# A minibinder against a dihydroneopterin aldolase/epimerase domain

The surface covered by this binder has three parts: a β-strand near the target's N-terminus, a loop containing a short helical turn, and the face of the following helix. The target is a dihydroneopterin aldolase/epimerase domain-containing protein from Rhodospirillales, and the binder is an 83-residue miniprotein. Nothing here is measured; all structures and binding effects are computed predictions.

Target sequence: MSHLRILVNGVASHLRLAPAETAVPVLVSVWLEAAIPGPFAGDTADIDRTVDYSRIVRFILERLDGQGPFPSPEAAARAVARFVFAEDERIRSVRVALSGREGGGPAATVELSLERDHA

Starting binder: GELSVKLDGDMTAEDVKKAIKEIAKKASPVIALHAFDYILGFYFIRKGDEELYEKLRKAMKEKDFNKKIENVKNFIKSVLEDN

In the starting model, the binder's first strand pairs with the target's through backbone hydrogen bonds to target H3, R5, L7 and N9. The binder's second helix runs from target F40 toward Y53 and V57, with its third and fourth helices adding contacts at the edges. Each variant is compared with the parent sequence, meaning the best design up to that point.

## 1. F42W and L56W

The predicted effect of F42W with L56W on affinity is strongly detrimental. In the parent, binder F42 rests against target V8, V11 and V57, while binder L56 only grazes target Y53. The variant cannot be placed reliably on the target. Either tryptophan may be too bulky, but their effects cannot be separated, and both are dropped.

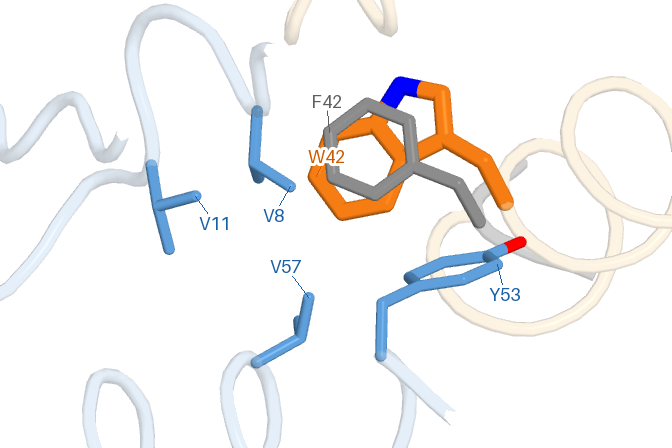
F42W near target V8, V11, Y53 and V57, with the old side chain gray, the new one orange and target residues blue. The close-ups each come from a single predicted structure, whose polar contacts are dashed; some don't hold up in repeat predictions, and the text doesn't count them.

## 2. D37Y

The D37Y variant is predicted to bind less strongly than the parent. On the second helix, tyrosine keeps a backbone hydrogen bond to target Y53 and lies against that residue and I47, but gives up the aspartate's other hydrogen bond to Y53. Although new contacts appear elsewhere, binder I31, Y38 and I45 lose touch with target F40, L4 and R58, respectively. The ring may unsettle its neighbors in this background, and the parent stays.

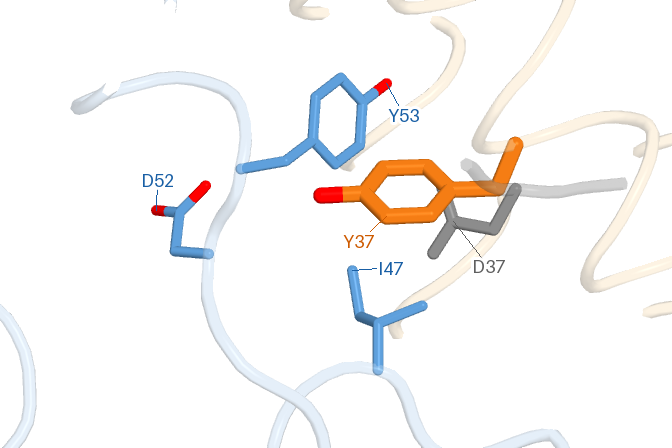
D37Y with target I47, D52 and Y53.

## 3. S4L

Introduced into the parent, S4L produces a large loss in predicted binding. Binder S4 sits in the pairing strand and only brushes target R5, yet with leucine there is no dependable model of the complex. So slight a contact does not explain the loss. Serine is retained.

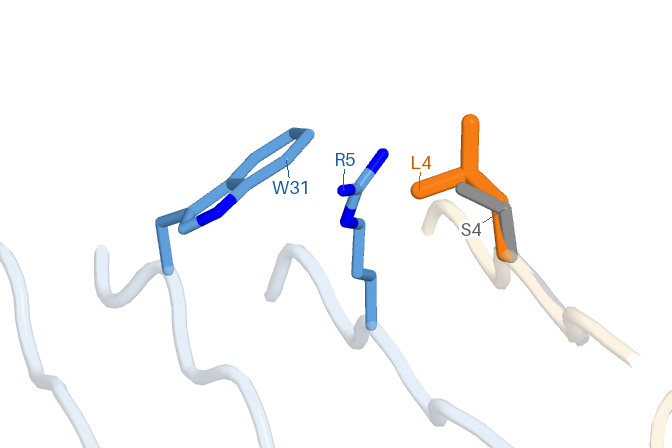
S4L with target R5 and W31.

## 4. L3F, D37Y and Y38F

For the variant combining L3F, D37Y and Y38F, we'd expect stronger binding than the parent's. Binder F3 keeps the strand pairing and leucine's contacts with target L4 and F40. Binder Y37 again meets target I47 and Y53. Binder F38 stays against target I6, T50 and Y53, losing the L4 contact and the hydrogen bonds to T50 and the V51 backbone. Binder M60 and K61 also reach target I47.

Since D37Y alone is unfavorable, its companions evidently matter, perhaps by letting the rings settle together, but neither can be singled out. All three are carried forward.

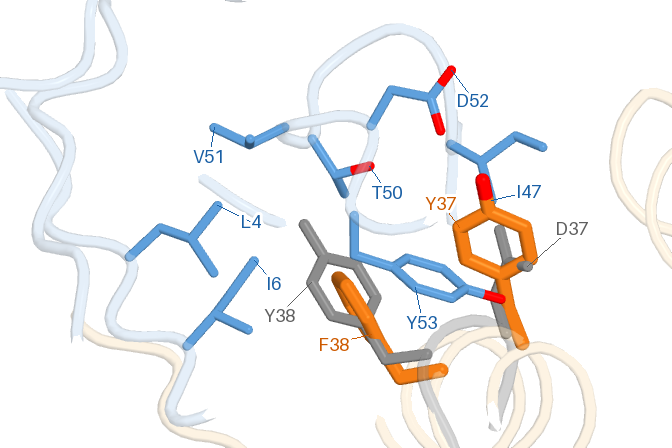
Y38F and D37Y with target L4, I6, I47, T50, V51, D52 and Y53.

## 5. M60F

The computed effect of M60F on affinity is detrimental. This third-helix position touches target I47 with either side chain, but with phenylalanine, binder K61 loses I47 and binder V30 shifts from target A45 to G42. A flexible methionine probably accommodates this loop better than a rigid ring, and it stays.

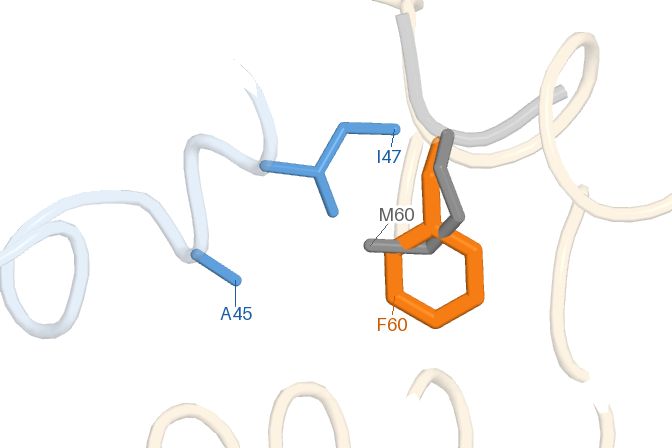
M60F with target A45 and I47.

## 6. G1S

The G1S variant is modelled as binding about as strongly as the parent. Serine preserves the backbone bond to target H3 and adds a hydrogen bond to target S2, while binder F38 loses contact with target T50. A hydrogen bond at a chain end may offer little over bonding to water. Glycine is kept.

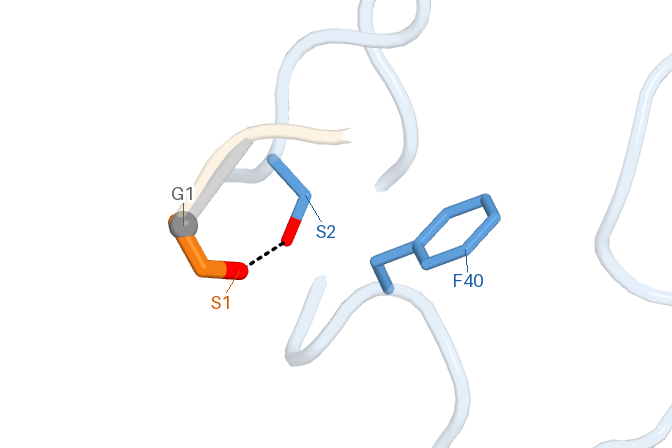
G1S with target S2 and F40.

## 7. Y53H

Placed in the parent, Y53H produces a loss in predicted binding. The binder's Y53, on its third helix, both leans against target S54 and hydrogen-bonds to it. Histidine gives up that contact for a hydrogen bond to target R58. The longer tyrosine seems to cover this edge of the helix better, and it remains.

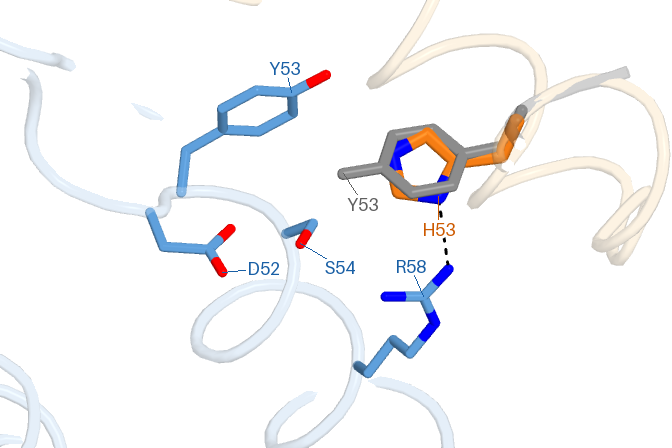
Binder Y53H with target D52, Y53, S54 and R58.

## 8. V5I and F42P

With V5I and F42P together, we'd expect much weaker binding than the parent's. Binder V5 pairs with target R5 and L7 and touches I6, while binder F42 covers the target's valine patch. No convincing bound arrangement emerges for the variant. Proline removes the ring and tends to disrupt helices, making it the likelier cause, though V5I is not tested alone. Neither is kept.

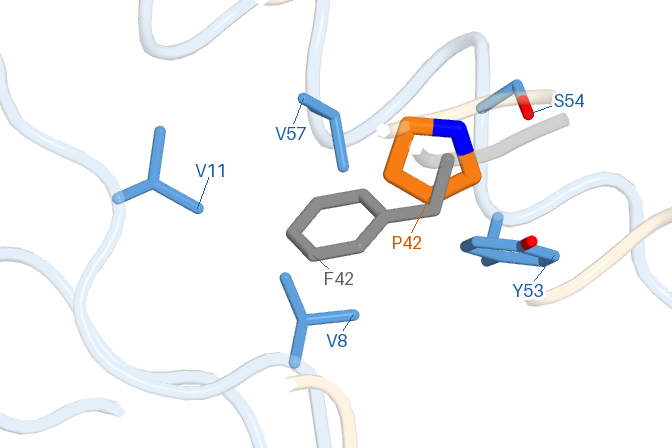
F42P with target V8, V11, Y53, S54 and V57.

## 9. V5Y and L7I

The predicted effect of V5Y with L7I on affinity is severely detrimental. Both binder positions supply backbone bonds to the target strand, and their side chains meet target I6 and V8, respectively. The variant has no trustworthy docked model. A large ring or a shifted branch point could crowd the strand junction, but we cannot say which, and the parent stands.

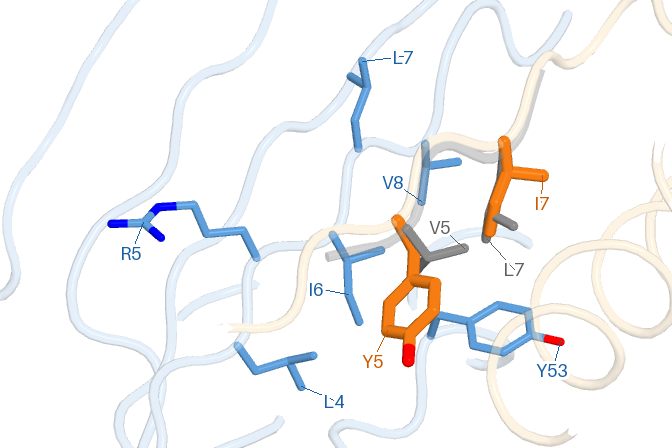
Binder L7I and V5Y with target L4, R5, I6, L7, V8 and Y53.

## 10. Y37V

The Y37V variant is predicted to bind far less strongly than the parent. Valine still touches target I47 and keeps the backbone bond to target Y53, but no longer nestles against that tyrosine. Binder H34 loses target F40, binder K61 loses I47, and binder Y53 loses its hydrogen bond to S54. New backbone bonds to target Y53 do not compensate. Alongside binder F3 and F38, the ring at position 37 appears important, although it is unhelpful in the starting sequence. It stays.

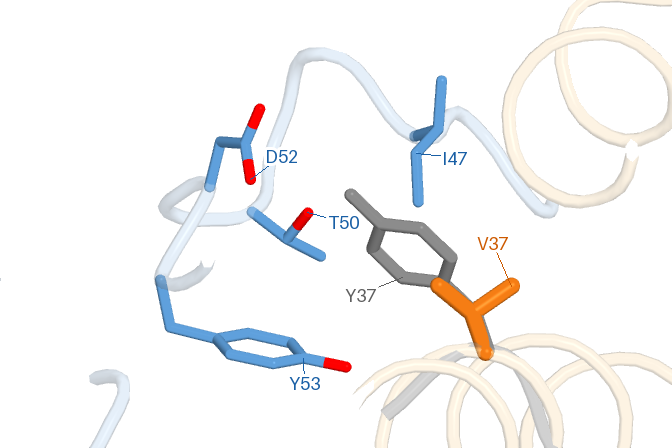
Y37V with target I47, T50, D52 and Y53.

## 11. F42Q

Introduced into the parent, F42Q produces a large drop in computed binding. The phenylalanine's contacts with target V8, V11 and V57 give way to a complex that cannot be modelled with any assurance. This substitution isolates position 42, and suggests that a polar amide is a poor match for the nonpolar valines. Phenylalanine is retained.

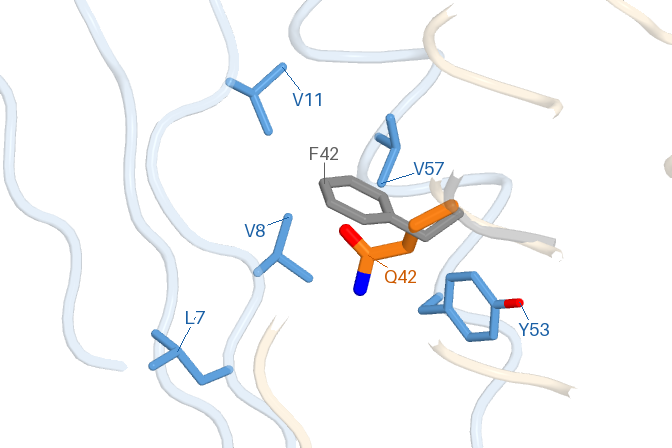
F42Q with target L7, V8, V11, Y53 and V57.

## 12. H34L

For the H34L variant, we'd expect binding to be stronger than the parent's. Histidine on the second helix touches target F40, A41 and A45; leucine keeps only A45, while binder V30 and F65 gain contact with target D43. Leucine favors helices and has no polar atoms in its side chain to bury, which may let the binder sit better against the target's helical turn. H34L joins the parent sequence.

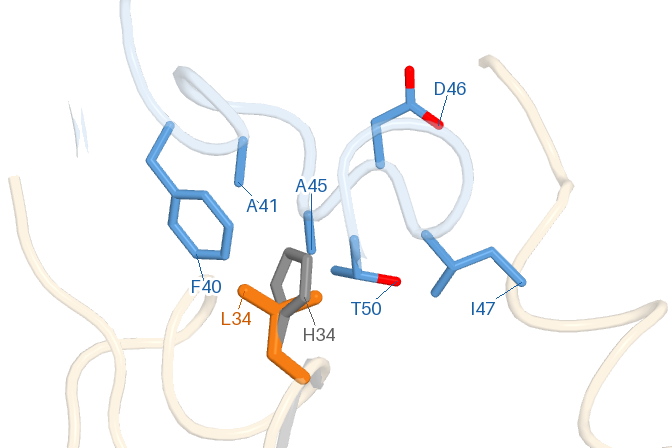
H34L with target F40, A41, A45, D46, I47 and T50.

## 13. I45L

Essentially no effect on affinity is expected from I45L. Leucine keeps isoleucine's contacts with target S54 and V57 but loses R58. Binder E54 gains a salt bridge to that arginine, and binder F65 loses target D43. Either isomer seems adequate against this helix, so isoleucine stays.

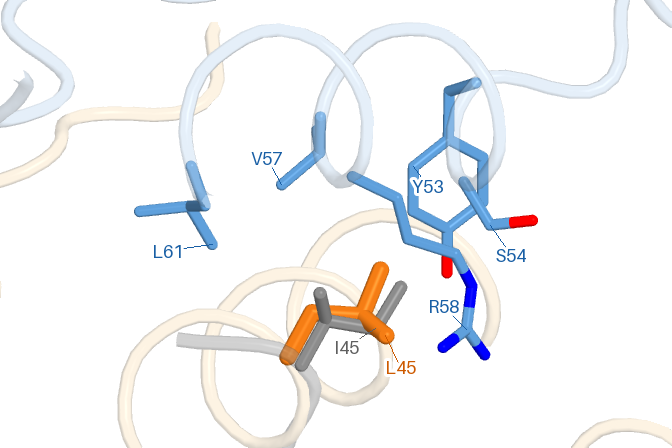
I45L with target Y53, S54, V57, R58 and L61.

## 14. E81D

The E81D variant is predicted to bind about as well as the parent. Near the end of the binder's fourth helix, neither acid makes a lasting contact with the target. Shortening the side chain while keeping its charge has little to act on, and it is not adopted.

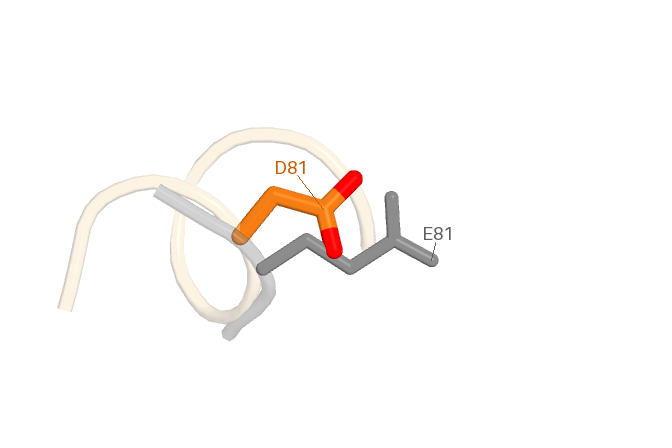
E81D, with no target residue close enough to be drawn.

## 15. G1S

Introduced into the present parent, which carries L34, G1S produces no net change in predicted binding. Serine again adds a hydrogen bond to target S2 and preserves the pairing with H3, this time without costing a contact elsewhere. The extra bond appears to be worth little, and glycine remains.

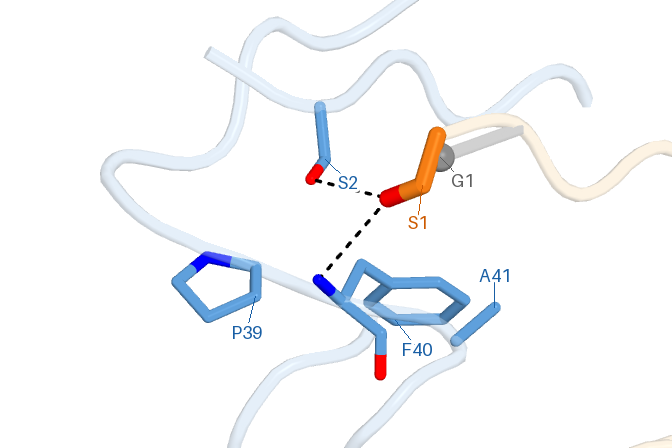
G1S with target S2, P39, F40 and A41.

## 16. S4K and I45A

For S4K combined with I45A, we'd expect binding to be far weaker than the parent's. Binder K4 presses against target R5, bringing positive charges together. Binder A45 still touches target S54 and V57 but no longer reaches R58. Repulsion and reduced nonpolar coverage could both contribute. Charge may not be the whole story at position 4, since neutral leucine also fares badly there. Both substitutions are dropped.

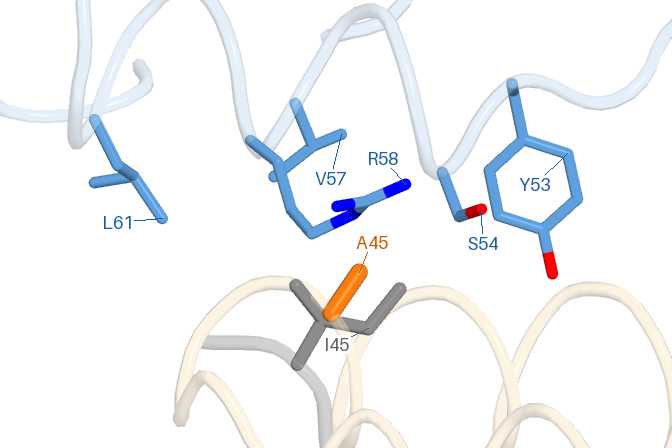
I45A with target Y53, S54, V57, R58 and L61.

## 17. V30A and R46I

The predicted effect of V30A with R46I on affinity is beneficial. Binder A30 touches target T44, where valine met D43 and A45. Binder R46 only skims target L61, whereas isoleucine rests against both V11 and L61. Binder L7 gains target Y53, while binder F42 loses V8 and F65 loses D43. Isoleucine plausibly extends the nonpolar seal beside F42, and alanine may suit the close approach to the turn, but neither is tested alone. Both are kept.

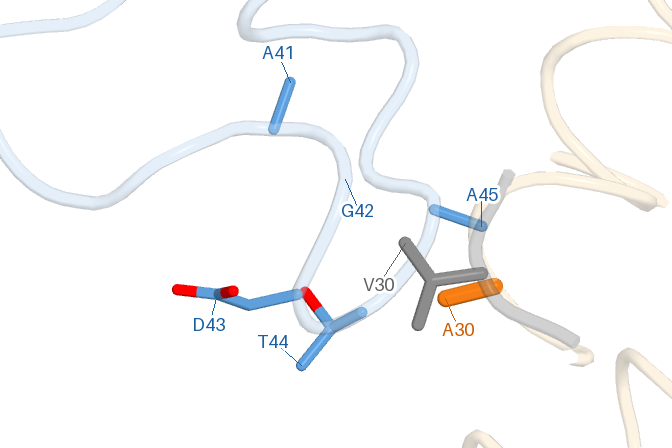
V30A with target A41, G42, D43, T44 and A45.

## What this target wants from a binder

The best design carries L3F, V30A, H34L, D37Y, Y38F and R46I. It is predicted to bind far better than the starting sequence, with a confidently modelled interface.

Final binder: GEFSVKLDGDMTAEDVKKAIKEIAKKASPAIALLAFYFILGFYFIIKGDEELYEKLRKAMKEKDFNKKIENVKNFIKSVLEDN

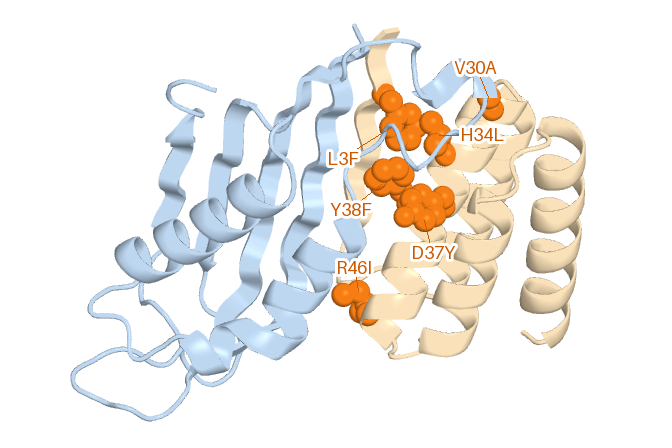
The final complex, with the target pale blue, the binder pale orange and side chains that differ from the start as orange spheres.

The predictions favor a binder strand paired with target H3 through N9, with F3, V5 and L7 supplying nonpolar side chains and a small serine at position 4. On the second helix, they favor Y37 and F38 around target Y53, in combination with F3, and phenylalanine at 42 against target V11 and V57. Beside it, position 45 accepts isoleucine or leucine, and I46 covers target V11 and L61.

Facing the target's helical turn, the preferred design has leucine at 34 and alanine at 30, the latter supported only together with I46. On the binder's third helix, tyrosine at 53 suits target S54, and methionine at 60 suits target I47.

The models argue against leucine or lysine at binder position 4, valine at 37, a polar residue at 42, histidine at 53 and phenylalanine at 60. Tryptophan or proline at 42, changes at 5 and 7, and alanine at 45 also warrant caution, though they appear only in combinations. Extra hydrogen bonds alone are a poor guide: the predictions mostly favor well-fitted nonpolar side chains around an intact strand pairing.